# Mutating a minibinder against an HPF/RaiA family protein

The target is an HPF/RaiA family ribosome-associated protein from a Planctomycetota bacterium.

Target sequence: MHIQFNTDSSIEGRDTLFASFRPDIEKTLERFSEHLTRLEIHVSDVNGDKKADDDVHCTLEARREGKKPNVVTNQAANPRQAVLGAVDKLKRSLESDLGRERDKARR

Starting binder sequence: GYSMLGVKFFKTEREAKREIERYIRRNADGGYYEDDDDDNYVALRRFRLRNGDRVQIRYLAYKDDDDEERYLLIFLKEV

Predicted structure:
């Protein structure tokens, strides 16, 4: 599974940040690795107003061959929380879709 | 690689598509290219800003926490 990590200019230390949570992402999604061709991670601090508490957004695009991407979003106080929360949502999204596809393939 | 310029969230497809058109009209130097991602499931718009930067807008559908379909735009600068 290829993982791409994109940030905006408000997120400092991109490479170090990604290295800090890459193993957790790979572990959580390990059982889906045969289905996923790539994962794109987009992290930004979209609220520049300084008044919001959960101002870091993460969007995940998980690509499976021959399927529309699984897309999830999560918002949290910092990048690690935003990313790992989004990965948990992605896991649930994939479990649901794969379970549904298995049931429909039953004949 | 890419650097993110921003992300915007919308309740409807119409609103998201209107914002794509507004952003391109206000910021693009000349025209734009419609493109598909490698697997033809992600709609893209590619163009140049007036300062020469190459930009793409990704248009994505997702389900929110209430299982309602929503839309987002991701603005990426090519670096």
């Amino acid at each position: 599974m290829h993982i791409q990590f994109n940030t905006d200019s408000s997120i400092e230390g991109r490479d170090t940040l990604f290295a800090s949570f890459r193993p957790d992402i790979e572990k959580t999604l390990e059982r889906f690795s045969e289905h996923l061709t790539r994962l794109e991670i987009h992290v930004s601090d979209v609220n520049g107003d300084k008044k919001a508490d959960d101002d870091v957004h993460c969007t995940l695009e998980a690509r499976r061959e021959g399927k529309k991407p699984n897309v999830v979003t999560n918002q949290a106080a910092n990048p690690r929380q935003a990313v790992l929360g989004a990965v948990d949502k992605l896991k649930r999204s994939l479990e649901s879709d794969l379970g549904r596809e298995r049931d429909k393939a039953r004949r | 690689g890419y650097s993110m310029l921003g992300v915007k969230f919308f309740k409807t497809e119409r609103e998201a598509k209107r914002e794509i058109e507004r952003y391109i009209r206000r910021n693009a130097d000349g025209g734009y290219y419609e493109d598909d991602d490698d697997d033809n499931y992600v709609a893209l718009r590619r163009f140049r800003l007036r300062n020469g930067d190459r930009v793409q807008i990704r248009y994505l559908a997702y389900k929110d926490d209430d299982d309602e379909e929503r839309y987002l735009l991701i603005f990426l600068k090519e670096v």

All structures and binding effects described here are computed predictions, not measurements.

## Variant 1: Leu60Glu

Leu60, in the binder's third strand, rests against target Glu61 and Val71. With glutamate in its place, predicted affinity falls sharply, and the starting design remains the current lead. No reliable complex emerges, probably because the mutation removes hydrophobic packing and puts a negative charge beside target Glu61.

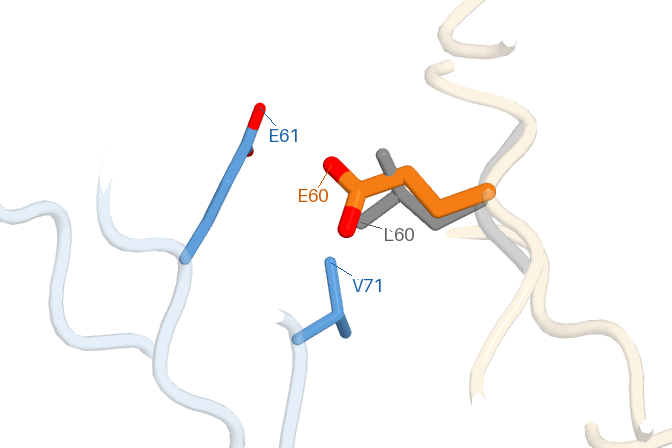
Leu60Glu, with the old side chain gray, the new one orange, and target Glu61 and Val71 blue. Dashes in these pictures mark polar contacts in a single prediction; the text counts only contacts that most of the models share.

## Variant 2: Tyr2Phe, Phe9Leu, Asp37Tyr, Leu76Val

Binder strand residues Phe9 and Leu76 pack against target His57 and His42, respectively, while binder Tyr2 and Asp37 make only glancing contacts. The variant ranks far lower and has no dependable pose. Smaller side chains may cover the histidines less well, but no mutation is isolated.

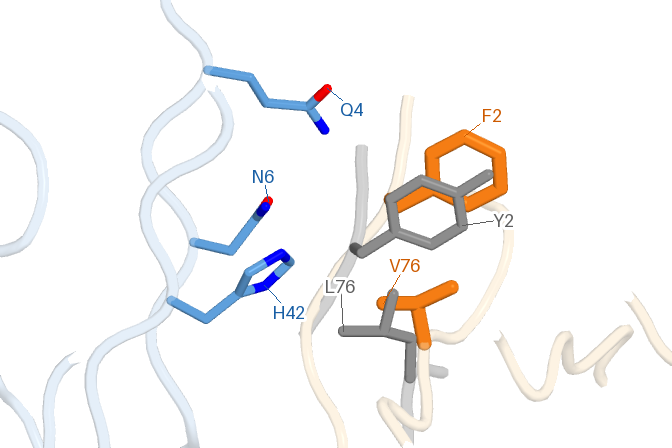
Tyr2Phe and Leu76Val with target Gln4, Asn6 and His42.

## Variant 3: Leu72Ala

Leu72, in the binder's fourth strand, contacts target Thr59. Predicted affinity decreases when it becomes alanine. The methyl group makes no lasting contact, and binder Asp39 loses its salt bridge to target Arg63. Leucine's length appears necessary to reach the target sheet.

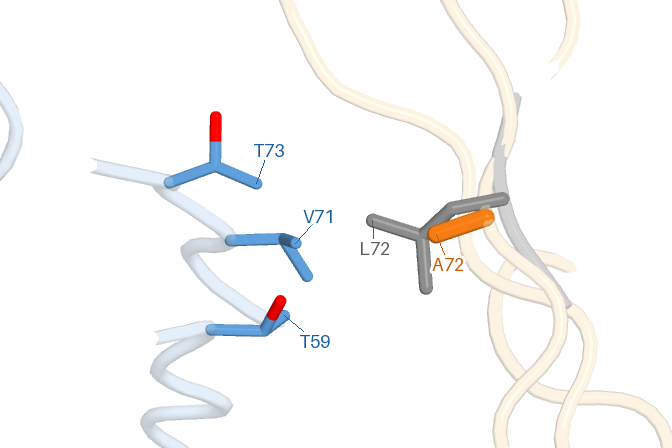
Leu72Ala with target Thr59, Val71 and Thr73.

## Variant 4: Val7Ile, Leu60Pro, Asp65Asn

Binder Val7 grazes target Ser44 and Val46, Leu60 meets target Glu61 and Val71, and Asp65 pairs with target Lys89. The combination is predicted to be severely damaging, with no credible binding mode. Proline is the likeliest cause, since it lacks an amide hydrogen and distorts strands.

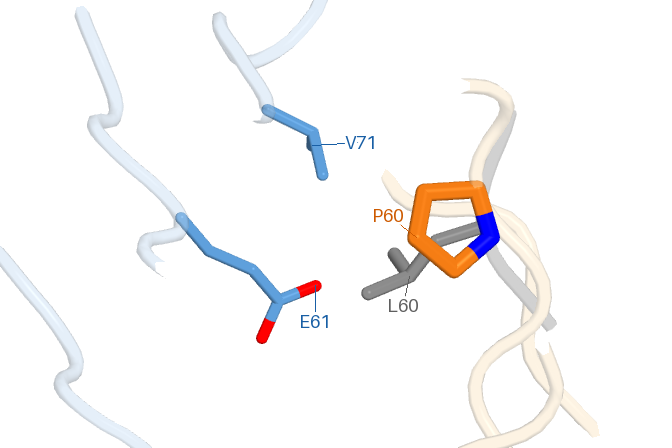
Leu60Pro with target Glu61 and Val71.

## Variant 5: Arg58Lys, Leu60Phe, Lys63Arg, Ile74Met

In the binder's sheet, Arg58 forms salt bridges with target Glu40 and Glu61, Leu60 lies against target Glu61 and Val71, and Ile74 covers target His42 and Thr59. Binder Lys63 has no stable partner. Predicted affinity is lower. The replacements keep the same partners, so the contacts do not explain the decline.

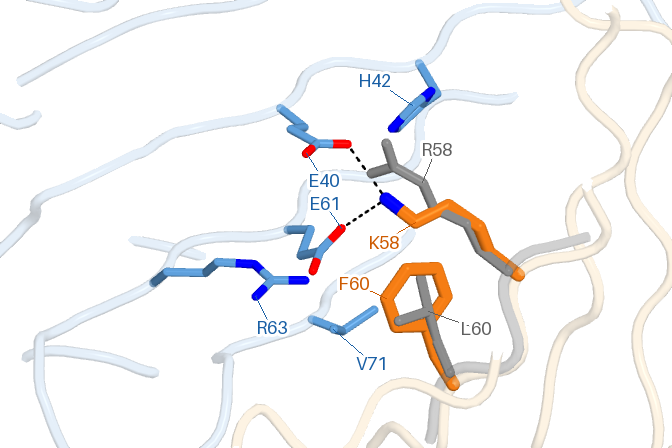
Arg58Lys and Leu60Phe with target Glu40, Glu61, Arg63 and Val71.

## Variant 6: Ser3Glu

Ser3, in the binder's first strand, brushes target Thr7. Predicted affinity rises with glutamate, and this variant becomes the current lead. Glu3 only skims target Thr7 and Ser9, while binder Leu76 loses its packing against target His42. These contacts offer no clear reason for the gain.

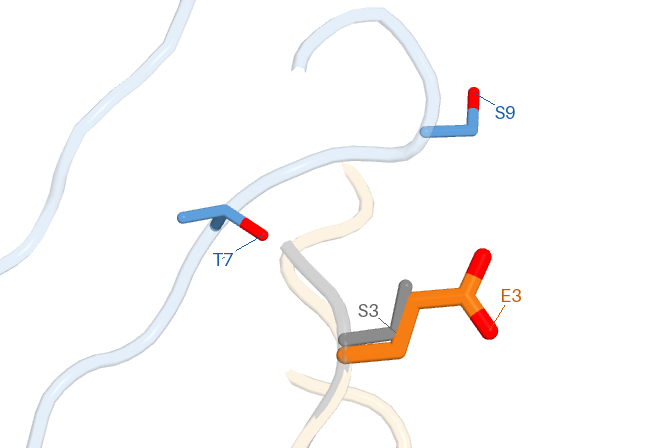
Ser3Glu with target Thr7 and Ser9.

## Variant 7: Asn40Tyr

Binder loop residue Asn40 has no persistent target contact. Tyrosine leaves predicted affinity about the same and is not adopted here. Its ring packs against target Arg63 and binder Leu76 regains target His42, but binder Asp37 loses a salt bridge to that arginine. Gains and losses may cancel.

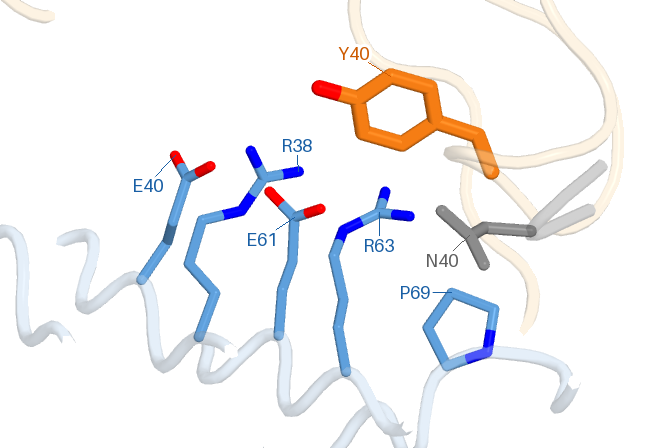
Asn40Tyr near target Arg63 and Pro69, with the old binder overlaid on the new pose.

## Variant 8: Glu3Val, Met4Ile, Tyr32Glu, Tyr62Phe

Binder Met4 nestles among target residues 6–8 and 42–44, beside the lightly engaged Glu3. Binder Tyr62 covers target Val71 and Thr73, and Tyr32 has no partner. The set is predicted to be tolerated, leaving the current lead unchanged. Val3 now meets target Asp8. Ile4 keeps the backbone hydrogen bond to target Thr7 and Phe62 keeps the ring's packing, which probably explains the tolerance.

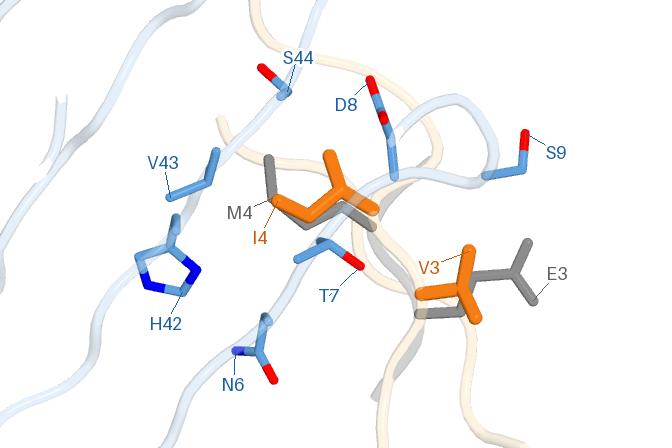
Met4Ile and Glu3Val with target Thr7, Asp8, His42 and Ser44.

## Variant 9: Tyr2Trp, Asn40Phe, Lys63Arg, Ile74Ala

Binder Tyr2 contacts target Gln4, Asn6 and Arg14, and Ile74 sits on target His42 and Thr59. Binder Asn40 and Lys63 make little or no contact. Predicted affinity falls steeply, and no reliable pose is found. Alanine may leave a cavity, or tryptophan may crowd the first strand.

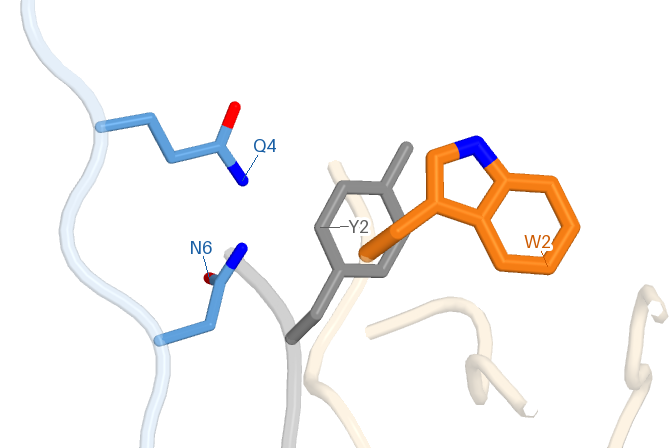
Tyr2Trp with target Gln4 and Asn6.

## Variant 10: Glu21Lys, Asn40Tyr, Tyr59Leu

The binder's helical Glu21, loop Asn40 and strand Tyr59 all lack steady target contacts. The variant ranks higher and becomes the current lead. Tyr40 packs against target Arg63, and binder Tyr41 trades packing on target Lys67 and Lys68 for hydrogen bonds to target Glu61 and Arg63. Binder Leu76 again meets target His42. Since Asn40Tyr alone is neutral, the gain seems to need at least one of the other mutations, perhaps acting through the fold.

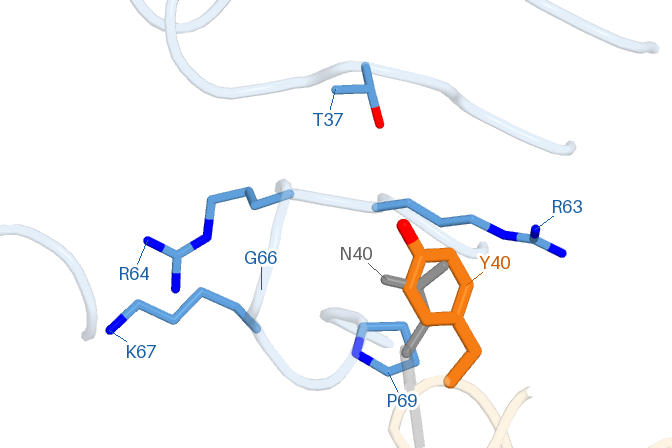
Asn40Tyr with target Arg63, Lys67 and Pro69.

## Variant 11: Phe9Lys, Arg26Glu, Ile74Leu, Val79Gln

Binder Phe9 lies against target His57 and Thr73, and Ile74 against target His42 and Thr59. Binder Arg26 and Val79 have no regular partners. Predicted affinity increases, and all four mutations enter the current lead. Lys9 keeps the packing and adds hydrogen bonds to the same partners, Leu74 preserves isoleucine's contacts, and binder Val7 settles onto target His57. Lysine's long stem and polar tip plausibly suit this polar patch, although its effect is not isolated.

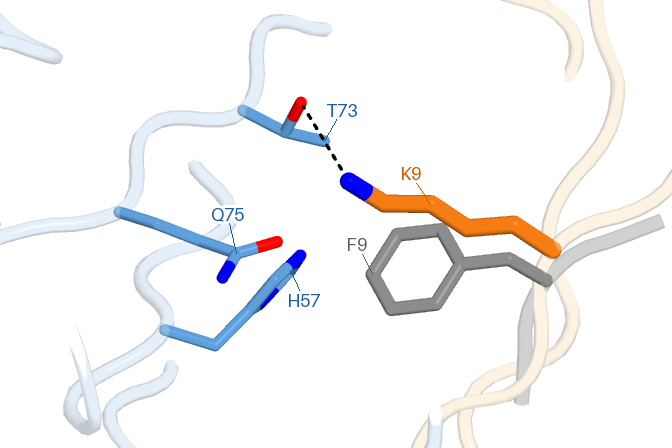
Phe9Lys with target His57, Thr73 and Gln75.

## Variant 12: Ile20Met, Gly31Ala, Phe47Ile

These binder positions lie in the helix, a loop and the second strand, and none engages the target. Predicted affinity is essentially unchanged, so the current lead stands. The new residues also stay out of the interface.

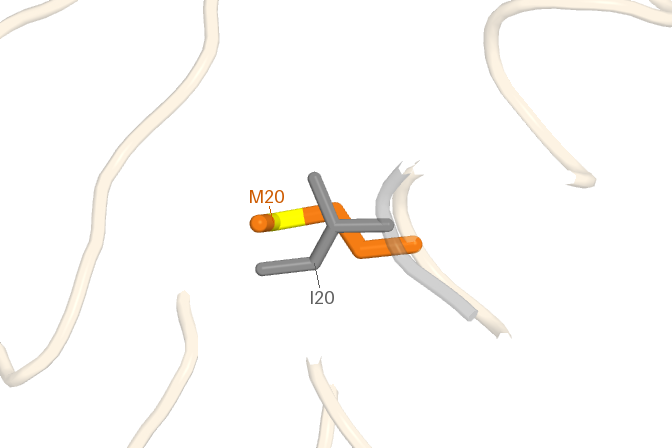
Ile20Met, with no target residue near enough to draw.

## Variant 13: Glu3Asp, Arg58Met, Tyr62Phe, Asp65Glu

Binder Arg58 pairs with target Glu40 and Glu61, and Asp65 with target Lys89. Binder Tyr62 covers target Val71 and Thr73, while Glu3 makes only light contact. The variant ranks far lower, without a trustworthy pose. Losing arginine's salt bridges is the likeliest cause, since the other changes are conservative and Tyr62Phe is tolerated within variant 8.

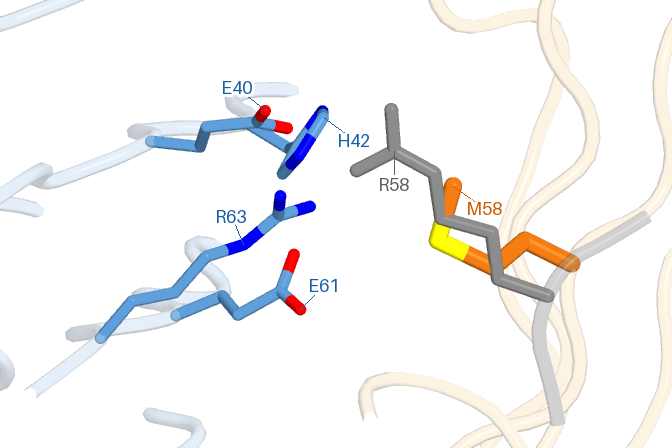
Arg58Met with target Glu40, His42, Glu61 and Arg63.

## Variant 14: Tyr40Asn, Tyr62Lys, Leu74Phe

In the current lead, Tyr40 touches target Pro69, Tyr62 target Val71 and Thr73, and Leu74 target His42 and Thr59. Predicted affinity is much lower. Asn40 and Phe74 keep their partners, but Lys62 loses target Val71, and binder Val7 and Lys9 leave target His57. New polar contacts from binder Lys63 and Asp64 do not compensate. The missing ring at 62 or added bulk at 74 may shift the sheet.

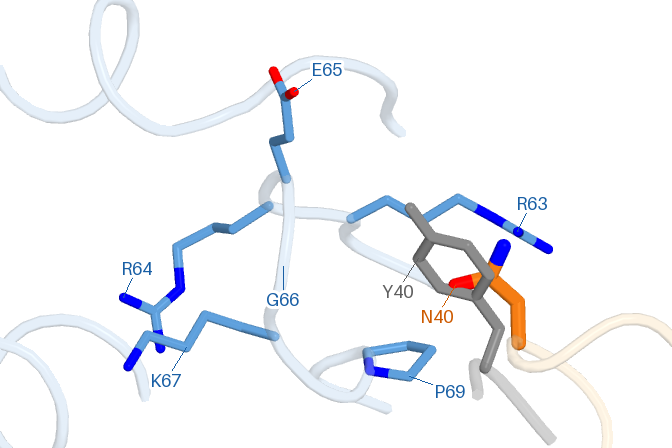
Tyr40Asn with target Arg63, Lys67 and Pro69.

## Variant 15: Lys9Tyr, Tyr40Arg, Leu72Glu, Leu76Glu

Binder Lys9 hydrogen-bonds to target His57 and Thr73, while binder Tyr40, Leu72 and Leu76 rest on target Pro69, Thr59 and His42, respectively. These mutations are predicted to be highly damaging, and no convincing complex forms. Burying carboxylates in place of leucines is probably costly, though the other changes may contribute.

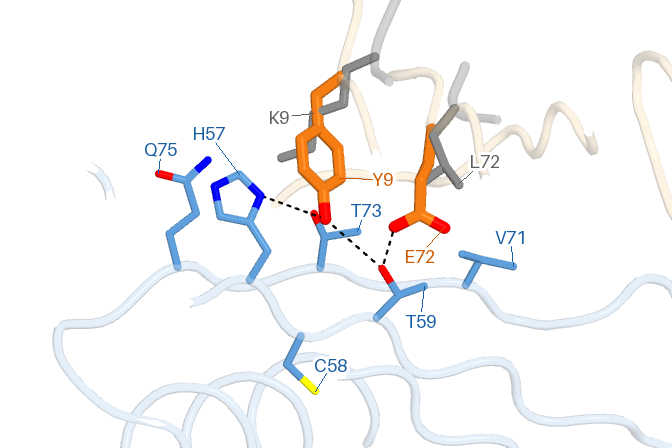
Lys9Tyr and Leu72Glu with target His57, Thr59 and Thr73.

## Variant 16: Lys63Leu

Lys63, in the binder's third strand, only grazes target Val71. The leucine variant ranks about level and is not kept. Its contact is equally faint, so the added hydrophobicity apparently finds little to cover.

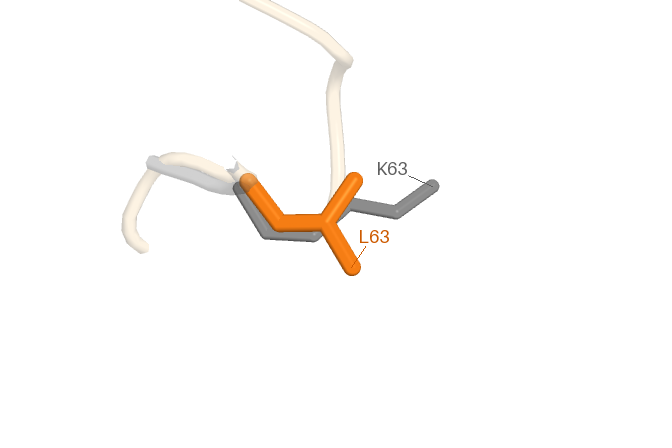
Lys63Leu, with no target residue close enough to show.

## Variant 17: Gly31Ala

Gly31 lies in a binder loop with no lasting target contact. Alanine is predicted to be tolerated but brings no gain, and glycine stays. It likewise finds no partner, consistent with variant 12.

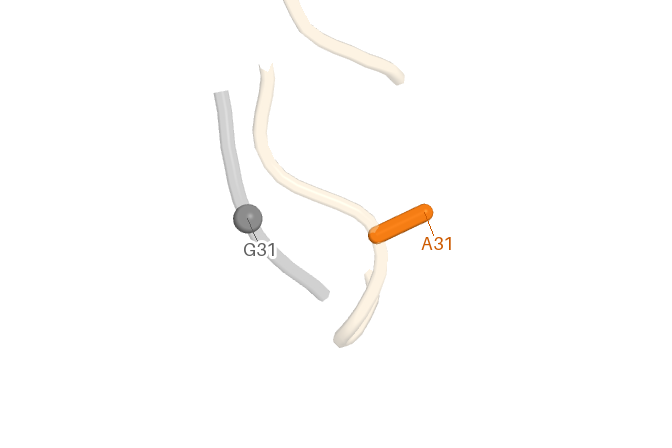
Gly31Ala, with the old binder overlaid on the new pose.

## Variant 18: Gly1His, Tyr2Ala, Lys9Asn, Asp65Ser

Binder Gly1 brushes target Gln4 and Asn6, and Tyr2 packs against that asparagine. Binder Lys9 bonds to target His57 and Thr73, and Asp65 to target Lys89. Predicted affinity decreases greatly. His1 gains a hydrogen bond to target Arg14, but Ala2 keeps only its backbone bond, Asn9 scarcely reaches target His57, and Ser65 loses the salt bridge. Together, these losses probably outweigh the gain.

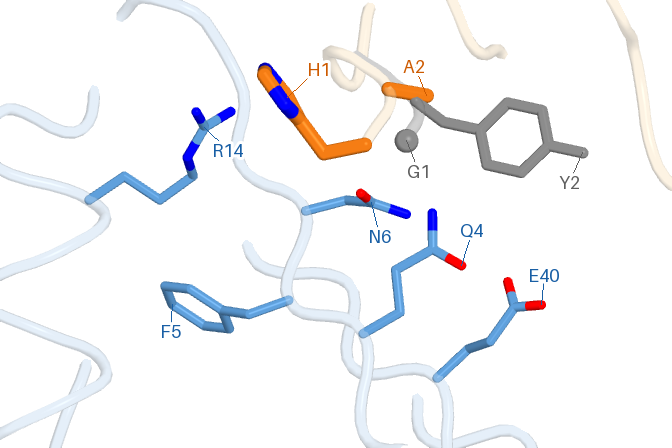
Tyr2Ala and Gly1His with target Gln4, Asn6 and Arg14.

## Variant 19: Phe75Tyr

Phe75, in the binder's fourth strand, does not engage the target. Predicted affinity holds steady with tyrosine, and the current lead is retained. Tyr75 also has no partner, probably because strand side chains alternate and this one faces away.

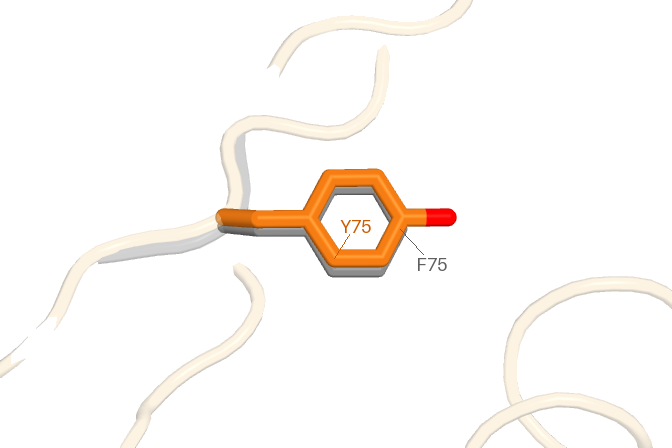
Phe75Tyr, with no target residue within drawing range.

## The resulting design

Variant 11 is the best overall and ranks far higher than the start. It carries Ser3Glu, Phe9Lys, Glu21Lys, Arg26Glu, Asn40Tyr, Tyr59Leu, Ile74Leu and Val79Gln, and its interface is confidently predicted.

Final binder sequence: GYEMLGVKKFKTEREAKREIKRYIRENADGGYYEDDDDDYYVALRRFRLRNGDRVQIRLLAYKDDDDEERYLLLFLKEQ

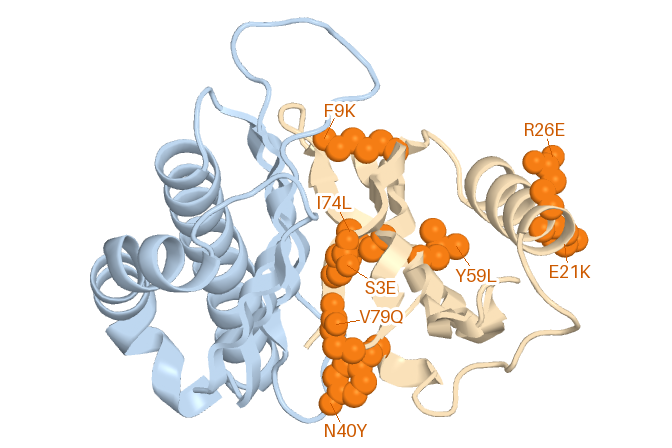
The final complex, with the target pale blue, the binder pale orange and mutated side chains as orange spheres.

## What this target wants from a binder

The predictions favor a hydrophobic binder sheet laid over target His42, Thr59, Val71 and Thr73, with leucines at 60, 72, 74 and 76 and an aromatic ring at 62. Single mutations support Leu60 and Leu72 directly, while the other preferences are inferred from contacts and combined changes.

Around this patch, the favored binder has Arg58 facing target Glu40 and Glu61, Asp65 facing target Lys89, Lys9 bonding to target His57 and Thr73, and Tyr41 bonding to target Arg63. In its first strand, Tyr2 and a hydrophobic residue at 4 combine packing with backbone hydrogen bonds to target Asn6 and Thr7.

The predictions disfavor charge or proline in the hydrophobic patch, shortening its side chains, and combinations that remove the surrounding salt bridges. Binder positions 31, 63 and 75 appear more permissive.